The target is a peptidyl-prolyl cis-trans isomerase from Pentapetalae.

Target sequence: MASSASGTQVRASHILIKHEGSRRKASWKDPEGRVIKNTTRDSAISELKAIREDIVSGKAKFEDVASRISDCSSAKRGGDLGPFGRGQMQKPFEETTFSLKVGEISDIVDTDSGVHIILRTG

Starting minibinder sequence: QSLLDMLKNAKTDEDREAFLREARRRGYPVEMLNSEIALKRIADEMGVDSSNYKNLTELAKDKGIESNEFSDGLLVLLKDGTVYWVPAV

Computed backbone of the complex, before any changes:
Amino acid sequence: MASSASGTQVRASHILIKHEGSRRKASWKDPEGRVIKNTTRDSAISELKAIREDIVSGKAKFEDVASRISDCSSAKRGGDLGPFGRGQMQKPFEETTFSLKVGEISDIVDTDSGVHIILRTG
Amino acid sequence: QSLLDMLKNAKTDEDREAFLREARRRGYPVEMLNSEIALKRIADEMGVDSSNYKNLTELAKDKGIESNEFSDGLLVLLKDGTVYWVPAV
């Protein structure tokens, strides 16, 4: 993994749901973007909120859901993005992750890629 | 095989990681930067105003900078061998 660390690092996992407004409307599980192009931002948010509720209530494990659902290639690693510092991820993602306590799961984060929930792991 | 050929032929995350490892092995700088910082840095290197571009992809096309778009980000290879990985996250 390419990394140029400067200063404090964090570590996080995430679940990304892409939608019709995402910058790139394709993923490992939807290579032609057929589902993504027909998914509204609001429905992606609603799905992700339901997922968040399942995880925080203990009905599902973050890593298992990420592996199955996430539109990010990190799904192959249970959603793990590894360590990163400031200046390396999109700003809303960075700001949210640095504000989380280790073990905490964020509210919905909206970026050009789609909508995320973030689990800070280090 | 040249880094440019590897960049152009890369299709999977595994290909991307192999490219990054090979660039490092050959001694080229490899950095991970968010898109705003990467756009500004590369625009500065090219002597152009980054505000003239909507995103890094547009700058790369305008200035003929070699890149390869992945669903999770953009790989960029500069003529001096510098490599950027620009996550979409």
């Amino acid at each position: 993994m390419a990394s140029s660390a400067s200063g404090t690092q964090v570590r996080a996992s995430h679940i990304l749901i892409k939608h019709e407004g995402s910058r790139r409307k394709a993923s490992w599980k939807d290579p032609e973007g057929r589902v993504i192009k027909n998914t509204t931002r609001d429905s992606a948010i609603s799905e992700l909120k339901a997922i968040r509720e399942d995880i925080v209530s203990g009905k599902a494990k973050f890593e298992d859901v990420a592996s199955r659902i996430s539109d990010c290639s990190s799904a192959k690693r249970g959603g793990d993005l590894g360590p990163f510092g400031r200046g390396q991820m999109q700003k809303p993602f960075e700001e949210t992750t640095f504000s989380l306590k280790v073990g905490e799961i964020s509210d919905i984060v909206d970026t050009d890629s789609g909508v995320h929930i973030i689990l800070r792991t280090g | 095989q040249s880094l440019l050929d590897m960049l152009k032929n890369a299709k999977t995350d595994e290909d991307r990681e192999a490219f990054l490892r090979e660039a490092r092995r050959r001694g080229y700088p490899v950095e991970m930067l968010n898109s705003e910082i990467a756009l500004k840095r590369i625009a500065d290197e090219m002597g152009v105003d980054s505000s003239n571009y909507k995103n890094l992809t547009e700058l790369a096309k305008d200035k003929g900078i070699e890149s390869n778009e992945f669903s999770d980000g953009l790989l960029v290879l500069l003529k001096d061998g510098t490599v950027y990985w620009v996550p979409a996250v």

All structures and effects on binding described here came from computation, and none was measured in an experiment.

## Step 1: Tyrosine at 32

The mutation p.Met32Tyr, in the binder's first strand, ranked far lower than the starting design, which remained the baseline. Met32 had rested against target Gln88, whereas the tyrosine variant could not be placed reliably on the target. Methionine is slender and flexible, so a rigid ring may have been too awkward for the space.

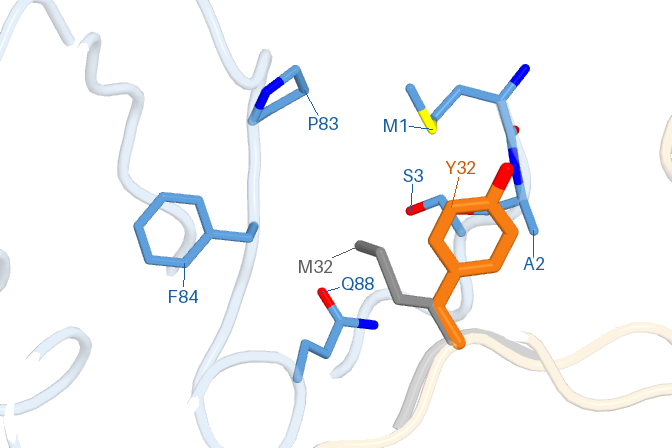
Close-up of p.Met32Tyr laid onto the baseline pose, with the old side chain gray, the new one orange and target residues, including Phe84 and Gln88, blue. These views use one predicted model apiece and draw its polar contacts as dashes; the description keeps to bonds found in a majority of the models.

## Step 2: Phenylalanine at 32

At the same position, p.Met32Phe was predicted to be strongly deleterious and was dropped. Again, no dependable binding arrangement emerged. Since phenylalanine lacks tyrosine's hydroxyl, the likelier problem beside target Gln88 was the ring they share.

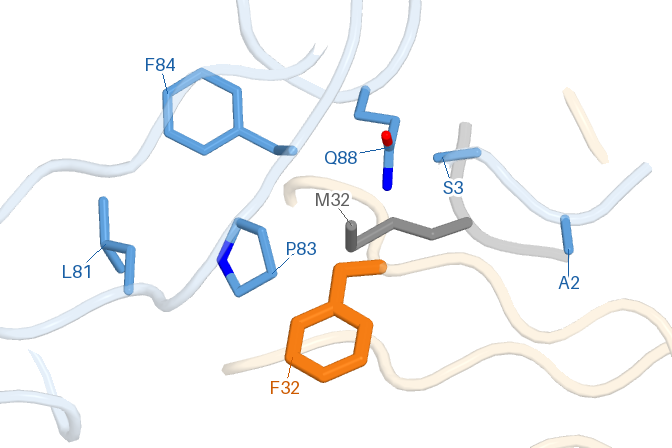
The p.Met32Phe site with target Ala2, Pro83, Phe84 and Gln88.

## Step 3: Histidine at 14, methionine at 55

Computed binding went down sharply with p.Glu14His and p.Asn55Met together, and neither was kept. Glu14, in the binder's second helix, had formed a salt bridge with target Lys76, while the binder's loop residue Asn55 had only grazed target Arg23. The double mutant gave no trustworthy model of the complex, and the damage could not be assigned to either mutation alone.

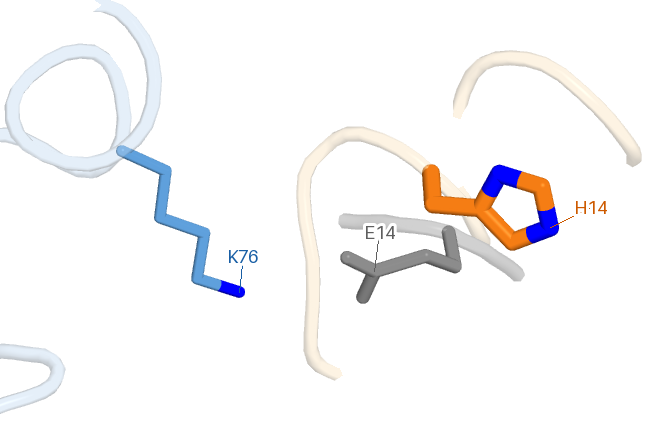
The p.Glu14His mutation laid onto the baseline pose, beside target Lys76.

## Step 4: Tyrosine at 70

In the binder's second strand, p.Phe70Tyr was predicted to be neutral, so the baseline stood. Both residues hydrogen-bonded to target Arg24 through their backbone, an interaction that has no need of the added hydroxyl. Elsewhere, binder Glu17 gained a salt bridge to target Arg77, and binder Asp13 traded its hydrogen bond with target Ser73 for simple packing.

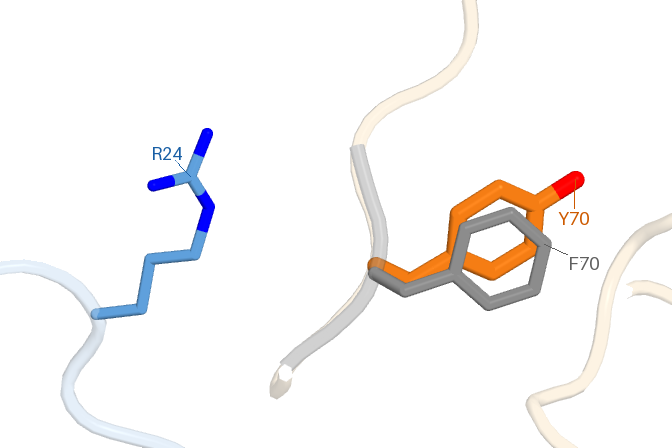
The p.Phe70Tyr site with target Arg24.

## Step 5: Glutamate at 57

The mutation p.Thr57Glu, in the binder's fourth helix, ranked higher and entered the baseline. Threonine had scarcely reached target Arg23, but glutamate formed salt bridges with both Arg23 and its neighbor Arg24. Its greater length and negative charge probably suited this positively charged target loop.

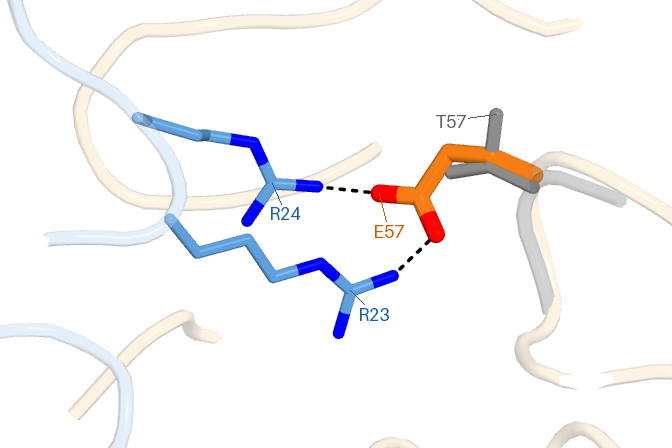
Close-up of p.Thr57Glu with target Arg23 and Arg24.

## Step 6: Aspartate at 34

In the loop after the binder's first strand, p.Asn34Asp was expected to hurt and was not retained. Asn34 had made a main-chain hydrogen bond with target Gly87, packed against target Gly87 and Met89, and hydrogen-bonded to the latter's backbone. With aspartate the binder shifted: the new residue formed a salt bridge with target Arg23, paired its backbone with target Gln88 and lay against target Met89 and Gln90.

Meanwhile, binder Glu57 lost its bridge to target Arg23, binder Glu14 lost its bridge to target Lys76, and binder Arg16 came close to the like charge of target Arg77. The rearrangement appeared to cost more than the new ion pair provided.

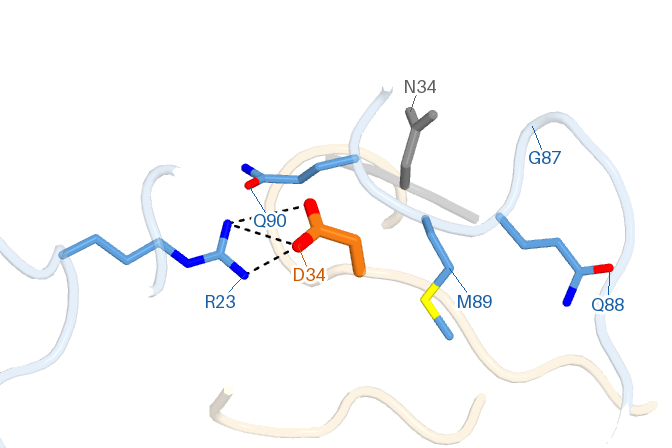
Close-up of p.Asn34Asp with target Arg23 and Gly87 through Gln90.

## Step 7: Lysine at 14

Computed binding went down with the charge reversal p.Glu14Lys, so glutamate stayed. The salt bridge to target Lys76 disappeared, and the new lysine found no stable partner. Binder Glu57 also lost its bridge to target Arg24. Placing a positive charge near the target's lysine may have mattered more than removing the original pairing.

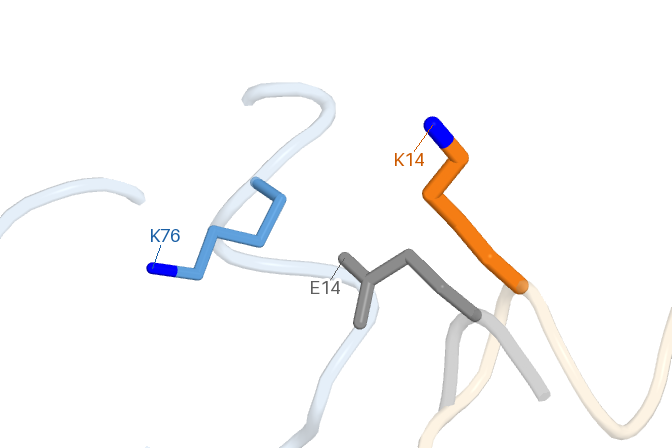
The p.Glu14Lys site with target Lys76.

## Step 8: Glycine at 34

The p.Asn34Gly variant ranked about level with the baseline and was not adopted. Glycine preserved the main-chain hydrogen bond to target Gly87 but gave up asparagine's packing and its bond to the backbone of target Met89. This suggested that the binder's backbone did the essential work here. The bridge from binder Glu14 to target Lys76 vanished too, without evident cost.

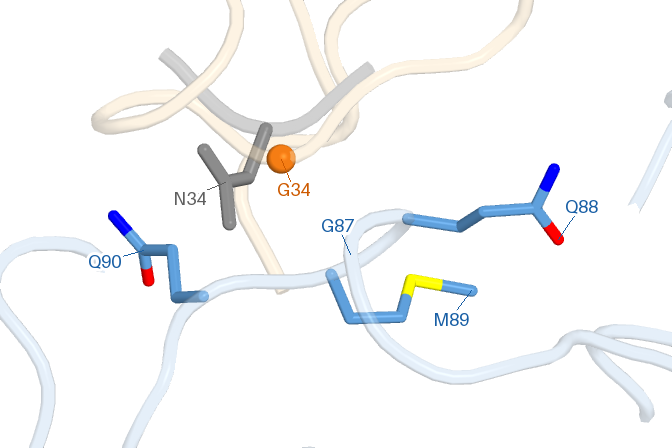
Close-up of p.Asn34Gly with target Gly87 through Gln90.

## Step 9: Methionine at 70

The mutation p.Phe70Met was predicted to be beneficial and joined Glu57 in the baseline. The backbone hydrogen bond to target Arg24 persisted, so the local contacts did not explain the gain. Farther away, binder Asp13 gained a salt bridge to target Arg77, binder Glu17 hydrogen-bonded to the backbone of target Met1, and binder Met32 met target Ala2, while binder Glu69 stopped packing against target Arg24. A more flexible side chain may have let the interface settle differently.

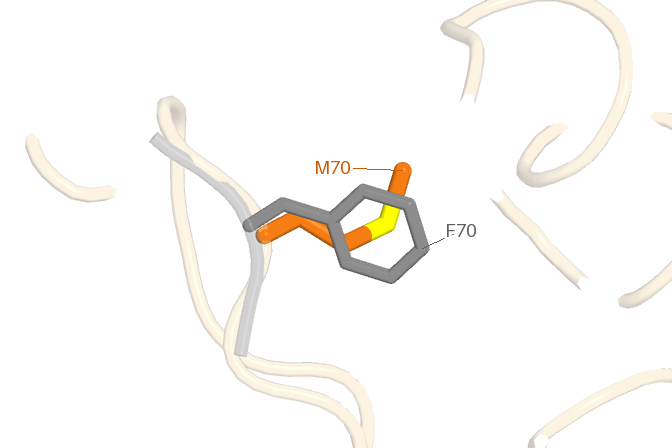
Close-up of p.Phe70Met, with no target residue near enough to be drawn.

## Step 10: Aspartate at 14

Shortening the acidic side chain through p.Glu14Asp left computed binding essentially unchanged, and the baseline kept glutamate. Aspartate lost the salt bridge to target Lys76 and made no lasting contact in its place. That bridge therefore looked dispensable, which supported the idea that lysine's penalty at this position had come from its positive charge.

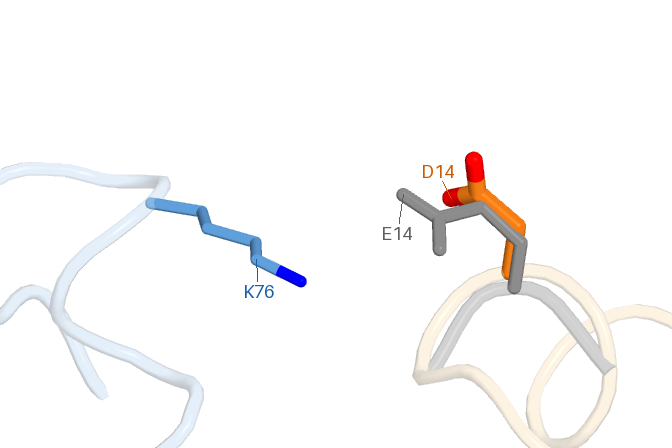
The p.Glu14Asp site with target Lys76.

## Step 11: Threonine at 34

With p.Asn34Thr the design ranked far lower, and the mutation was discarded. Asparagine had lain along target Gly87, Gln88 and Met89, but the threonine variant had no convincing position on the target. Because glycine had been tolerated, lost side-chain contacts were an unlikely cause. Threonine branches next to the backbone and may have disfavored the shape this binder loop needed.

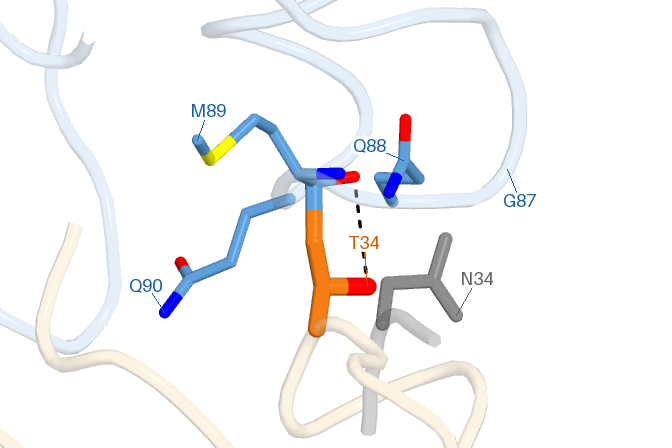
Close-up of p.Asn34Thr with target Gly87 through Gln90.

## Step 12: Phenylalanine at 32 revisited

On the baseline carrying Glu57 and Met70, p.Met32Phe was again expected to hurt badly and was left out. This time the complex could be modelled. Phenylalanine kept methionine's packing and backbone hydrogen bond with target Gln88, but both it and binder Val30 lost their packing against target Ala2. The ring plausibly fitted poorly between that target loop and the target's N-terminus, although the contact changes were modest for so large a drop.

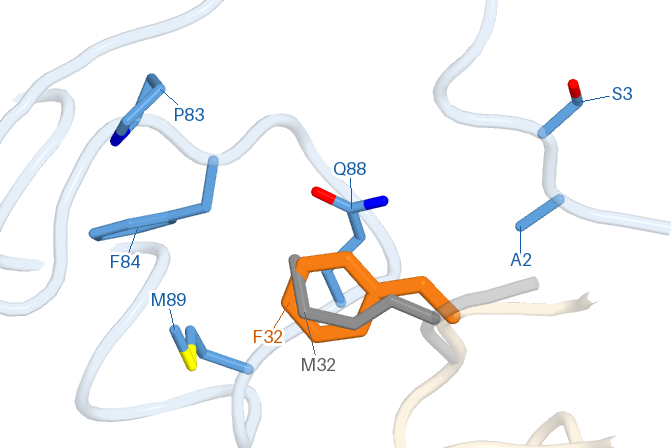
The p.Met32Phe site with target Ala2, Phe84, Gln88 and Met89.

## Step 13: Aspartate at 89

At the binder's C-terminus, p.Val89Asp was predicted to be severely deleterious, and valine stayed. Valine had nestled among target His14, Leu81, Met89 and Phe93 while making a main-chain hydrogen bond with target Gln90. With aspartate, the binder's placement became uncertain. Burying a charged side chain in this largely hydrophobic pocket would probably strip away its water with little compensation.

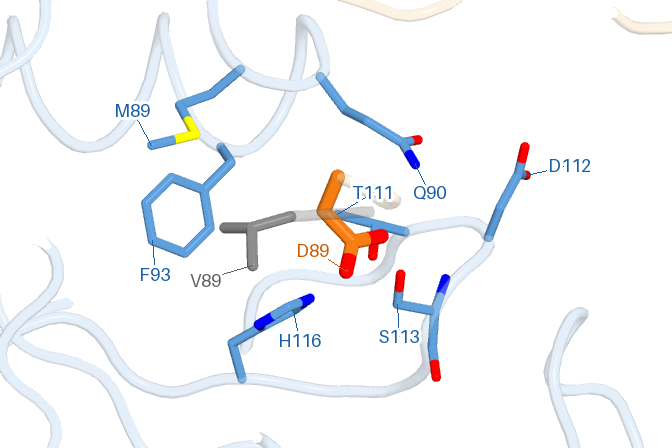
The p.Val89Asp variant laid onto the baseline pose, with target Met89, Gln90, Phe93 and Ser113.

## Step 14: Aspartates at 71 and 88

Computed binding went up with the paired loop mutations p.Ser71Asp and p.Ala88Asp, and both were carried forward. Binder Ser71 had only brushed target Lys18, Arg24 and Ala26; aspartate made a backbone hydrogen bond to target Lys18 and packed against target Ala26 and Ser27. Binder Asp88 retained alanine's backbone hydrogen bonds to target Gln90 and Ser113 and added packing and a salt bridge with target Arg24.

Binder Asn55 lost its packing against target Arg23. The closer fit at 71, the added ion pair at 88 or both could have produced the gain, since neither mutation was tested alone.

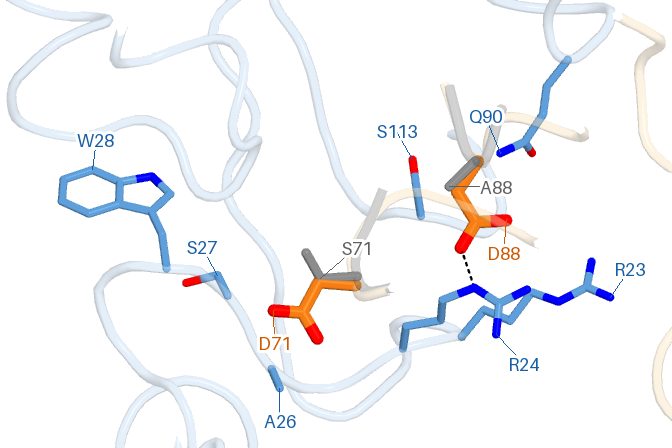
Close-up of p.Ser71Asp and p.Ala88Asp with target Arg24, Ala26, Ser27, Gln90 and Ser113.

## Step 15: Serine at 34

The prediction for p.Asn34Ser was neutral, leaving asparagine in the baseline. Serine kept the main-chain hydrogen bonds to target Gly87 and Gln88 and still packed against target Gln88 and Met89. Its side chain bonded to the backbone of target Gly87, where asparagine's had reached that of target Met89. Serine is essentially threonine without the methyl branch, so its tolerance strengthened the case that branching had been threonine's difficulty.

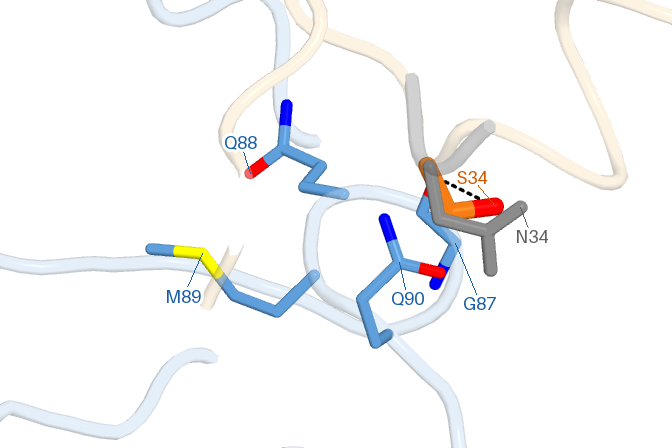
Close-up of p.Asn34Ser with target Gly87 through Gln90.

## Step 16: Glutamate at 55

The loop mutation p.Asn55Glu ranked far lower than the baseline and was rejected. Asparagine had made only glancing contact with target Arg23, and glutamate engaged nothing consistently. Binder Glu57 lost its salt bridges to target Arg23 and Arg24, and binder Asp88 lost its packing against the latter, despite gaining a hydrogen bond to target Ser113. Another acid so near Glu57 may have disturbed the existing charge network.

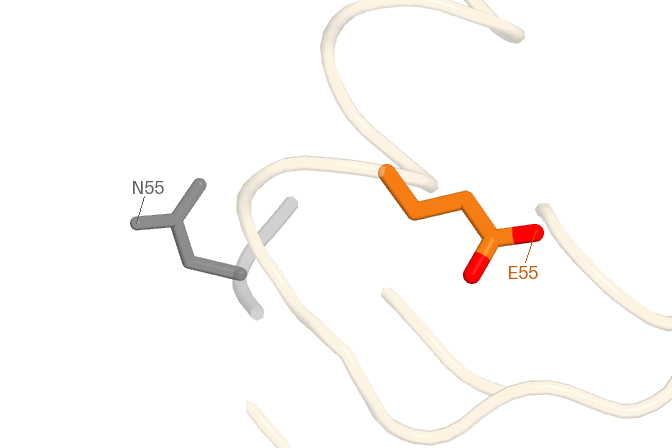
Close-up of p.Asn55Glu with the baseline binder laid onto the new pose and no target residue near enough to be drawn.

## The resulting design and the target's preferences

The best design was the one from step 14, carrying p.Thr57Glu, p.Phe70Met, p.Ser71Asp and p.Ala88Asp. It ranked far higher than the start, and its interface was predicted with confidence.

Final sequence: QSLLDMLKNAKTDEDREAFLREARRRGYPVEMLNSEIALKRIADEMGVDSSNYKNLEELAKDKGIESNEMDDGLLVLLKDGTVYWVPDV

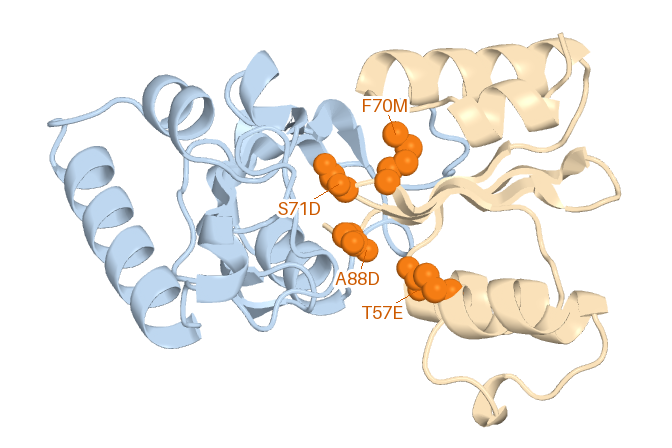
The whole final complex, with the target pale blue, the binder pale orange and the side chains that differ from the start as orange spheres.

The predictions favored a binder with a hydrophobic C-terminal anchor, Val89, in the pocket formed by target His14, Leu81, Met89 and Phe93, and a flexible Met32 against target Gln88. Binder position 34 seemed to hold the target's Gly87 loop mainly through its backbone, with asparagine, serine and glycine ranking alike. At binder position 70, methionine ranked above either aromatic residue tried.

They also favored well-placed acids facing the target's arginines: binder Glu57 reached target Arg23 and Arg24, and binder Glu69 and Asp88 also paired with the latter. Binder Asp71 and Asp88 were supported only as a pair. Near target Lys76, either glutamate or aspartate served at binder position 14.

The binder residues to avoid, according to the predictions, were aromatic rings at 32, threonine or aspartate at 34, lysine at 14, aspartate at 89 and glutamate at 55. Even near the target's arginines, added negative charge was expected to help only where it left the existing salt bridges intact.